How does a binder hold on to exposed strands and loops, where greasy side chains sit beside charges and backbone groups that would otherwise bond to water? That is the problem posed by our target, a bacterial HTH LysR-type domain-containing protein. Our binder is a nanobody. Every structure here comes from a model, and every effect on binding is computed from those structures, not measured.

The target sequence is: MPKSKKTKLKIRSKVWLELNGLPFFGQGRLTILCAIDRHGSMIKAAEETNISYRRIRGIIREMEEQLGRALVVSCRGGKLGGWTAITNTARDLIHRFEKQQAGLHNEIDKTFERLFGDYP

The nanobody starts as: QVQLQESGGGLVQAGGSLRLSCAASGTIFSYYLQGWYRQAPGKERELVAGIISSGPTRYADSVKGRFTISRDNAKNTVYLQMNSLKPEDTAVYYCAVFGPGPNGISGQNEYWGQGTQVTVSS

Backbone model:
Amino acid sequence: MPKSKKTKLKIRSKVWLELNGLPFFGQGRLTILCAIDRHGSMIKAAEETNISYRRIRGIIREMEEQLGRALVVSCRGGKLGGWTAITNTARDLIHRFEKQQAGLHNEIDKTFERLFGDYP
Amino acid sequence: QVQLQESGGGLVQAGGSLRLSCAASGTIFSYYLQGWYRQAPGKERELVAGIISSGPTRYADSVKGRFTISRDNAKNTVYLQMNSLKPEDTAVYYCAVFGPGPNGISGQNEYWGQGTQVTVSS
Repeated sequence: MPKSKKTKLKIRSKVWLELNGLPFFGQGRLTILCAIDRHGSMIKAAEETNISYRRIRGIIREMEEQLGRALVVSCRGGKLGGWTAITNTARDLIHRFEKQQAGLHNEIDKTFERLFGDYP
Repeated sequence: QVQLQESGGGLVQAGGSLRLSCAASGTIFSYYLQGWYRQAPGKERELVAGIISSGPTRYADSVKGRFTISRDNAKNTVYLQMNSLKPEDTAVYYCAVFGPGPNGISGQNEYWGQGTQVTVSS
């Protein structure tokens, strides 16, 4: 029995936002903000995403500086470590980016099927 | 400016219950993080319970299972339900709220209530 068509040609795409010509927001940074939202903690988000805490903090600061608005807020946690929430700005950014991505992926898939659907 | 007004403190027997309330007034304030802290005599102020605007809560290990934090967004009020109270819970309890600063980049606004005494007798 020959192995039938178990592989097929697929298209992948990446989308990101730029602000003043510089990369600003994409899937990776969306994943970081969502992890912070689920855990209430940059330290736990670092563990989940396998990105260092220092790197996550730098990424957040960079986006906030580019945007001129806060994306996270932290409270005093004492010996338990920091506790962090995402702002309404961050939540809105996540929602808008998710809607944009879904629309673009759908359009890209339609064009791909039209151009490559019979390939090979 | 945000003003915070705590209520519900008092004297209660061990095993009893109290419900603390923290009502916010003044300028509309972001409720990204709200918390209850306590300070017993001779001790540092410590976080007891916190709530994030998206729903997650956090509790000090010493109060897990006994205390519950909640919000009523319509009333701009945060509550701390304290059950199975112990003499070790005796402290001044403070409400605090944390939000972004005016320009949103560095620094944060934090506001504190005046505190309400909770005394648990044996």

We begin with G50R, in the binder's CDR2, where glycine just grazes target Trp83. The predicted consequence is that binding worsens sharply relative to the starting design. No reliable pose emerges, perhaps because a long, charged side chain has no room here.

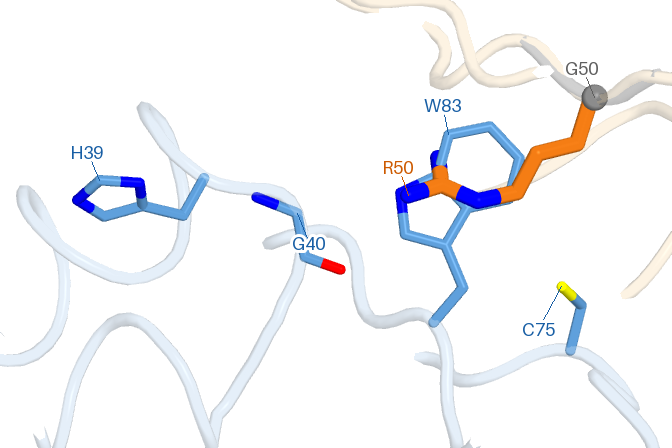
G50R laid onto the earlier pose near target His39, Gly40, Cys75 and Trp83, with the old residue gray, the new orange and the target's blue. Dashes in these pictures mark polar contacts in a single prediction; the text counts only contacts that most of the models share.

Next come P56E and R58A, both in CDR2. Pro56 brushes target Trp83, while Arg58 rests against it. Grafting the pair onto the current lead greatly loosens its predicted grip. The binder cannot be placed with confidence, and this design alone cannot tell us which replacement is responsible.

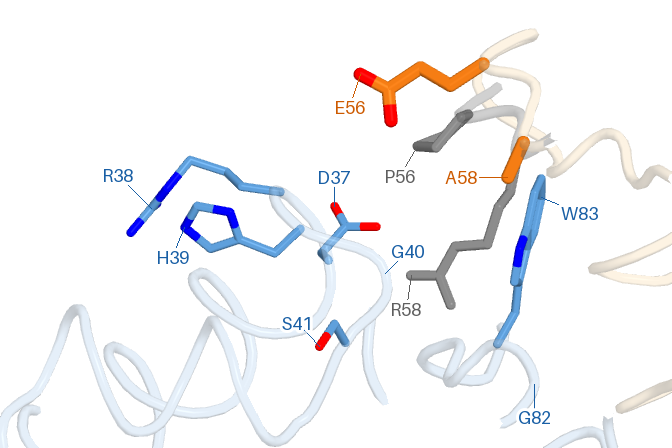
P56E and R58A, with target residues including Asp37, His39 and Trp83.

Now take P56E alone, changing only that proline at the edge of target Trp83. According to the prediction, this variant binds about as well as the current lead, which we keep. The glutamate lies against Trp83 and forms a salt bridge with target Arg91, but repulsion from target Asp37 may cancel the gain. That points to R58A as the likely trouble in the pair.

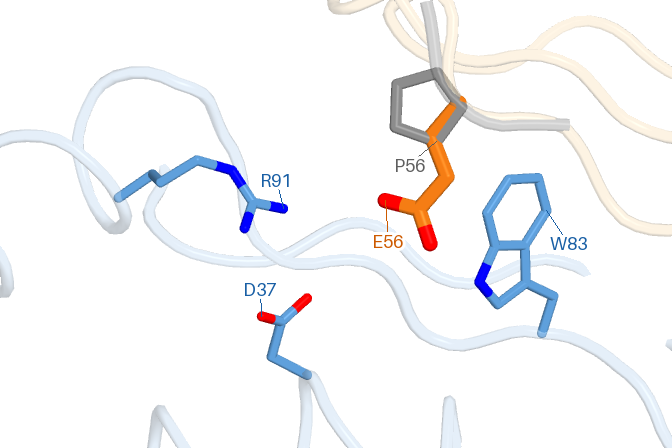
P56E near target Asp37, Trp83 and Arg91, with the old binder laid onto the new pose.

L33W enlarges a CDR1 leucine nestled among target Val73, Ser74, Cys75 and Trp83. Here, modelled binding becomes far worse. There is no dependable pose to inspect, but an indole is plausibly too bulky for this space.

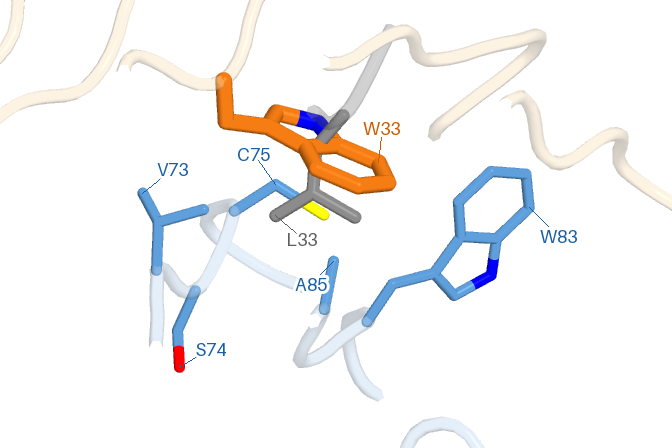
L33W among target Val73, Ser74, Cys75, Trp83 and Ala85.

Y32F removes a hydroxyl from a CDR1 residue that skims target Val73, while R58E reverses the charge beside target Trp83. Together they loosen the computed grip. Phe32 has no lasting contact, Glu58 still meets Trp83, and binder Tyr31 gains target Val73, Ile86 and Asn88. Glutamate may suit an electron-rich ring less well than arginine, though the replacements are not separated.

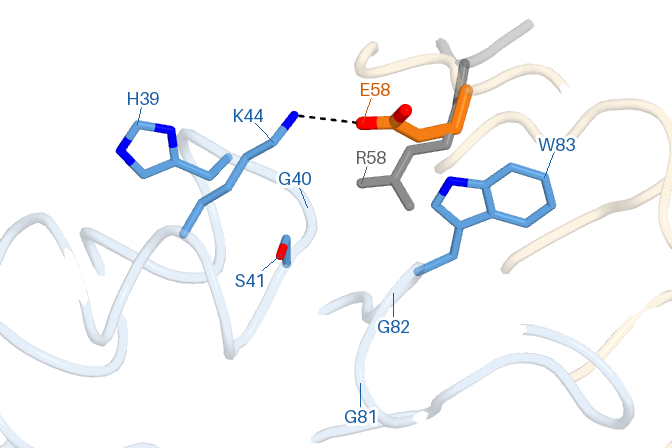
R58E, with target residues including His39, Lys44 and Trp83.

In CDR3, G104P replaces a glycine whose backbone hydrogen-bonds to that of target Ala70. The variant is predicted to bind much like the current lead, and is not carried forward. Proline, which lacks an amide hydrogen, gives up that bond and leans on target Glu64, Gly68 and Arg69, apparently an even trade.

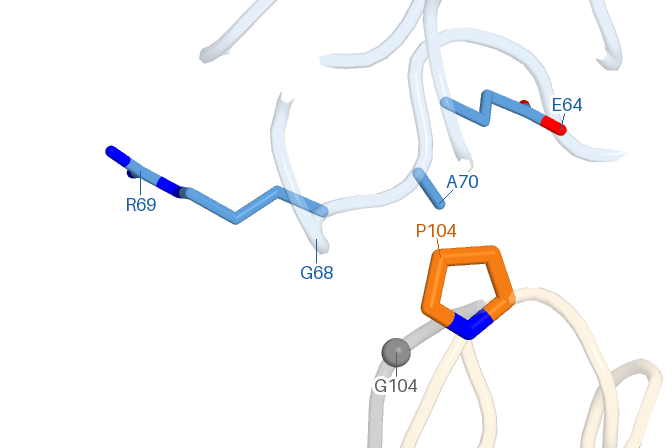
G104P near target Glu64, Gly68, Arg69 and Ala70, with the old binder laid onto the new pose.

R58Y changes the arginine on target Trp83, and F98E changes a CDR3 phenylalanine lying against target Cys75 and Arg76. With this pair, predicted binding falls steeply. No convincing pose is found. Burying a carboxylate in place of a ring could be costly, but either replacement may contribute.

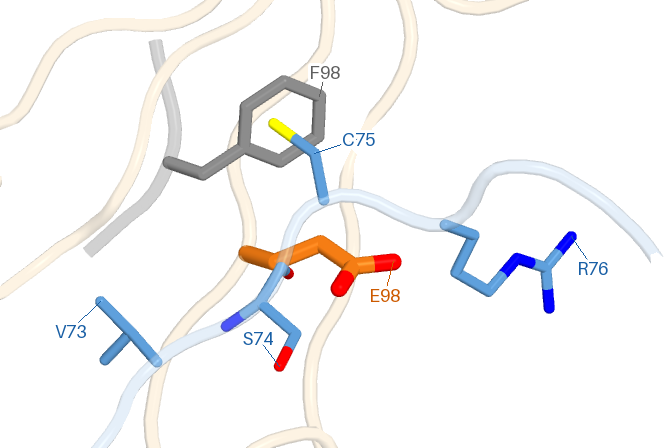
F98E beside target Val73, Ser74, Cys75 and Arg76.

F98L offers target Cys75 and Arg76 a leucine in place of that ring. Putting it into the current lead greatly weakens the modelled grip. The pose is uncertain, but it seems that hydrophobicity alone is insufficient here.

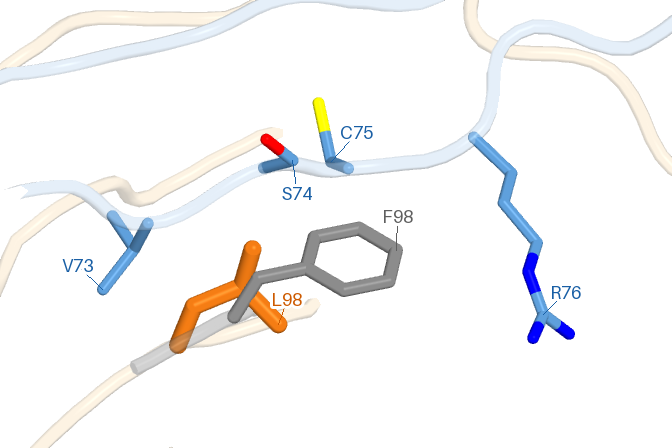
F98L beside target Val73, Ser74, Cys75 and Arg76.

S53D in CDR2 and N103T in CDR3 change residues with no consistent target contact. According to the prediction, this variant binds better, and it becomes the current lead. Asp53 just reaches target Asn88, and Thr103 stays unengaged. Elsewhere, binder Glu46 and Leu47 meet target Leu80 and Gly82 respectively, and binder Ser54 hydrogen-bonds to the backbone of target Ile86. The benefit may be indirect, and we cannot assign it to either replacement.

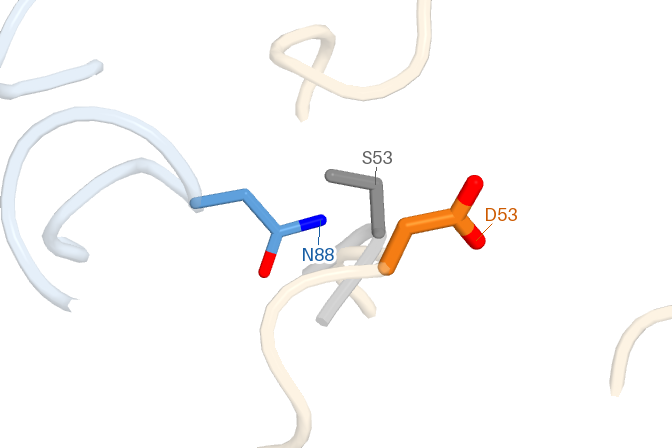
S53D near target Asn88, with the old binder laid onto the new pose.

On this background, F98Y adds a hydroxyl to the ring resting on target Cys75. The computed consequence is much worse binding. Tyrosine keeps that contact and hydrogen-bonds to the backbone of target Arg76, but binder Leu47 leaves target Cys75 and Gly82, and binder Ser54 loses its bond to Ile86. Accommodating the hydroxyl may cost more than its bond repays.

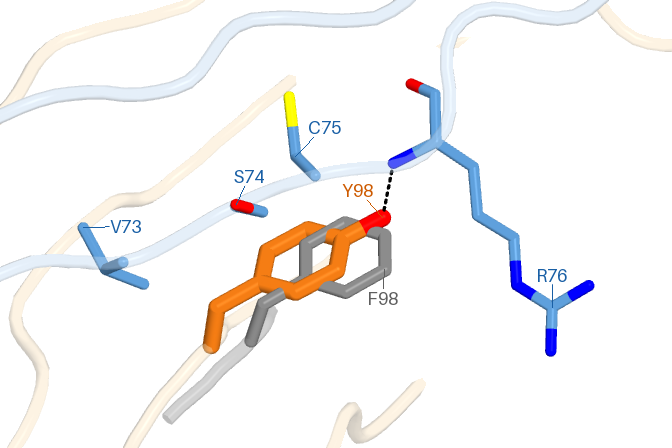
F98Y beside target Val73, Ser74, Cys75 and Arg76.

L33G removes the side chain touching target Val73, Cys75 and Trp83, while I51V shortens a CDR2 residue that grazes Trp83. Grafting them in loosens the predicted grip severely. Val51 still grazes, but Gly33 holds nothing steadily. The pose shifts, bringing binder Asp53 onto target Thr87 and Asn88 while binder Glu46 and Leu47 lose contacts. The missing leucine is the likelier cause, though it is not tested alone.

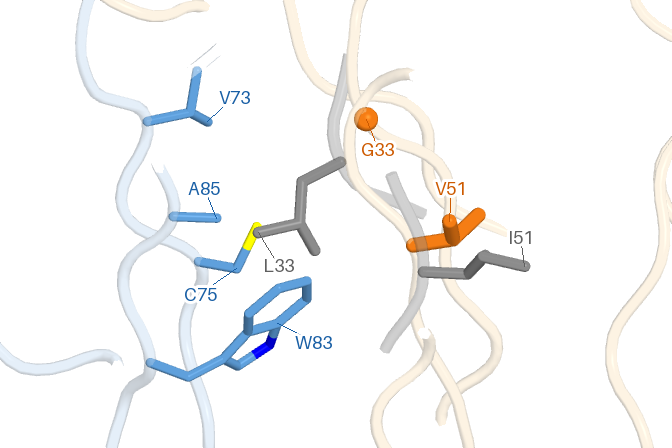
L33G and I51V near target Val73, Cys75, Trp83 and Ala85.

Now consider S54K with F98N. Binder Ser54 hydrogen-bonds with target Ile86 and Arg91 and touches Thr87 and Asn88; binder Phe98 sits on Cys75. This variant is expected to bind worse than the current lead. Lys54 disengages, while Asn98 touches target Ser74 and Cys75. Binder Gln108 also loses Ser74, and binder Glu110 its packing on Arg76, so both sites may contribute.

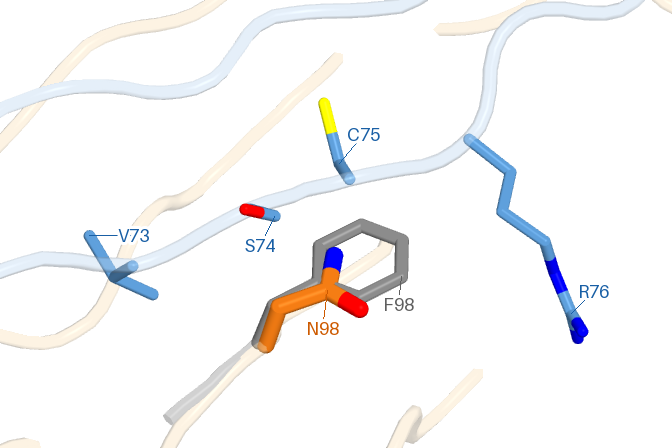
F98N beside target Val73, Ser74, Cys75 and Arg76.

Q34M replaces a CDR1 glutamine that has no stable contact with the target. Predicted binding improves, and this design becomes the current lead. Methionine makes no stable contact either. Binder Ile52 gains target Thr87, and Asp53 settles against target Asn88 and bonds to its backbone, while binder Ser54 and Gln108 give up some contacts. Perhaps methionine adjusts the loops from within.

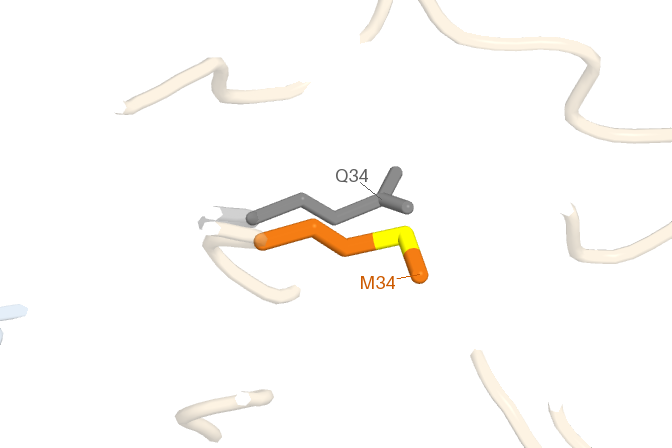
Q34M, with no target residue close enough to draw.

I28T makes another CDR1 residue without a regular target partner smaller and more polar. Adding it to the current lead weakens the computed grip. Thr28 also finds no partner. Binder Asp53 gains a hydrogen bond to target Asn88, while binder Tyr31 and Leu47 lose target Thr87 and Gly82. These remote changes offer no clear explanation.

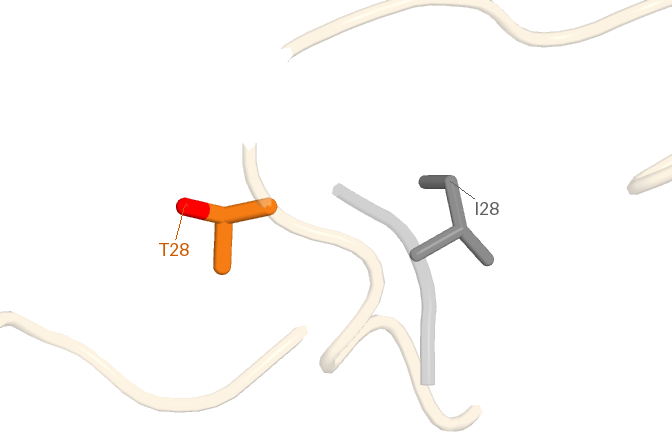
I28T, with the old binder laid onto the new pose and no target residue in range.

We return to F98L, now with Met34, Asp53 and Thr103 in the binder and the ring still on target Cys75. The prediction is far worse binding than the current lead. Leucine retains Cys75, but binder Tyr31 and Ile52 lose target Thr87, and Leu47 loses target Gly82. Phenylalanine's shape may help seat the wider interface.

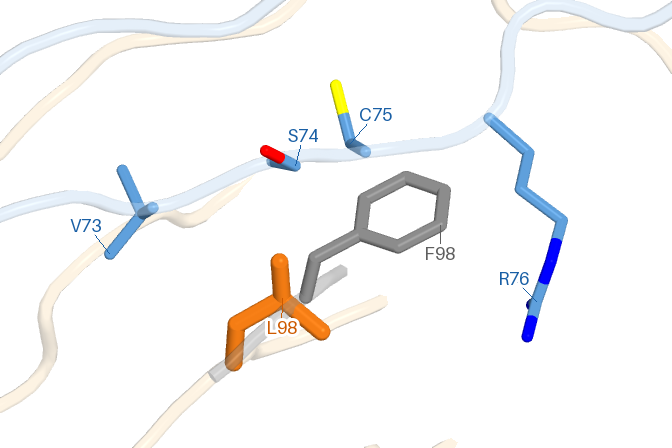
F98L near target Val73, Ser74, Cys75 and Arg76.

I105P and E110R both lie in CDR3. Ile105 now has no persistent contact, whereas Glu110 lies along target Arg76 in a salt bridge. Modelled binding worsens greatly. No trustworthy pose results; facing arginine with arginine is a plausible cause, although proline may also distort the loop.

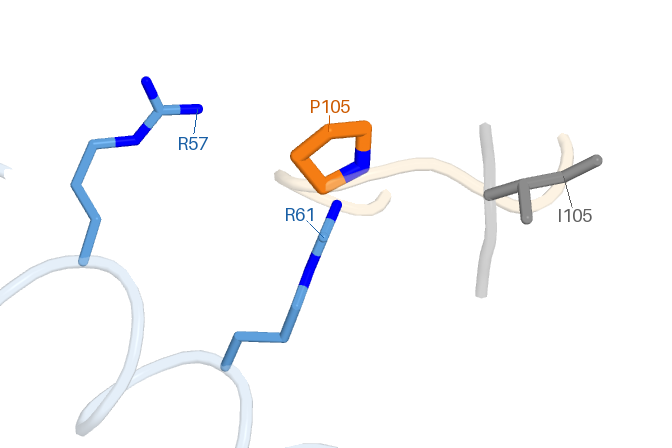
I105P laid onto the earlier pose, near target Arg57 and Arg61.

Here I105P, at that same unengaged position, accompanies R58Q. Binder Arg58 rests on target Trp83 and hydrogen-bonds to the backbone of target His39. Grafting in this pair greatly loosens the predicted grip. Gln58 keeps Trp83 without the bond, and Pro105 meets target Arg69 and Ala70. Binder Ile52 loses target Val73, and Asp53 its bond to the target's Asn88 backbone. Shorter reach, a stiffer loop or both could be responsible.

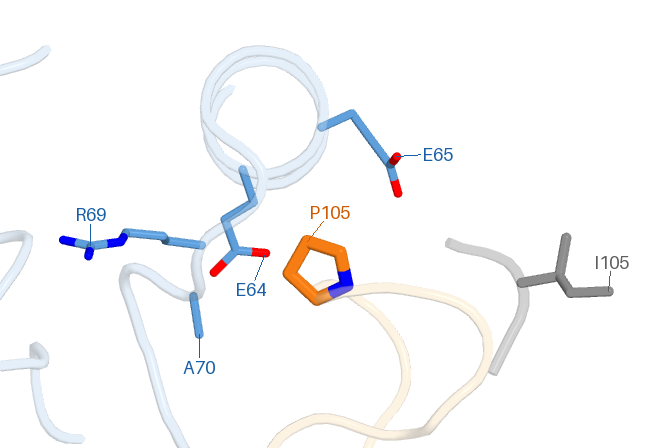
I105P near target Glu64, Glu65, Arg69 and Ala70, with the old binder laid onto the new pose.

S54R replaces a CDR2 serine that no longer holds the target steadily. According to the prediction, the variant binds worse than the current lead. Arginine finds no partner, and neighboring Asp53 trades its bond to the backbone of target Asn88 for another to that residue. The new charge may perturb the aspartate, but the contacts leave this open.

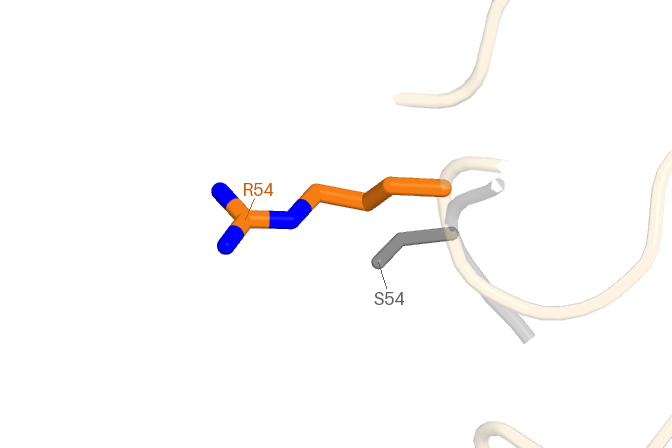
S54R, with no target residue close enough to draw.

The best design overall therefore carries Q34M, S53D and N103T. It is predicted to bind far better than the start, with moderate confidence in its interface.

Its sequence is: QVQLQESGGGLVQAGGSLRLSCAASGTIFSYYLMGWYRQAPGKERELVAGIIDSGPTRYADSVKGRFTISRDNAKNTVYLQMNSLKPEDTAVYYCAVFGPGPTGISGQNEYWGQGTQVTVSS

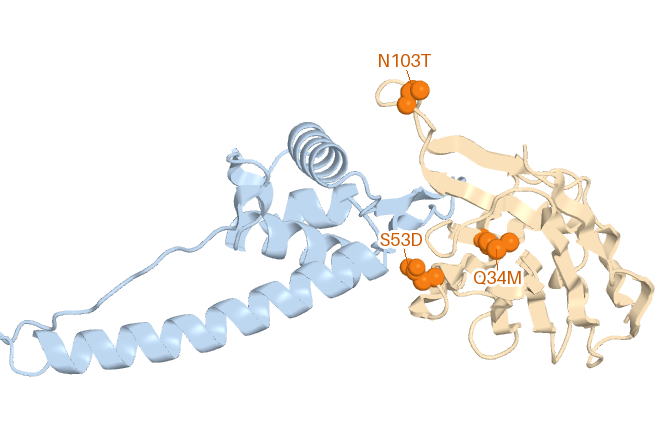
The final complex, with the target pale blue, the binder pale orange and the side chains changed from the start as orange spheres.

So what does this target want? The predictions favor closely fitted hydrophobic side chains around its Val73, Cys75 and Trp83: leucine at binder position 33 and phenylalanine at 98, alongside Leu47 and Ile52. Around that center, they favor polar groups that reach the target's backbone, with binder Tyr37 bonding to Arg76, Arg58 to His39, Asp53 to Asn88 and Gln108 to Ser74. Binder Glu110 supplies a countercharge for target Arg76. Away from direct contact, they prefer methionine at 34 and isoleucine at 28, while Thr103's own contribution is unknown.

They disfavor arginine at binder positions 50 and 54, a drastic size change at 33, and even close relatives of phenylalanine at 98. Replacing Arg58 or reversing Glu110 also looks risky, though that evidence comes from paired replacements. Above all, the predictions favor keeping the whole interface seated over gaining one local contact.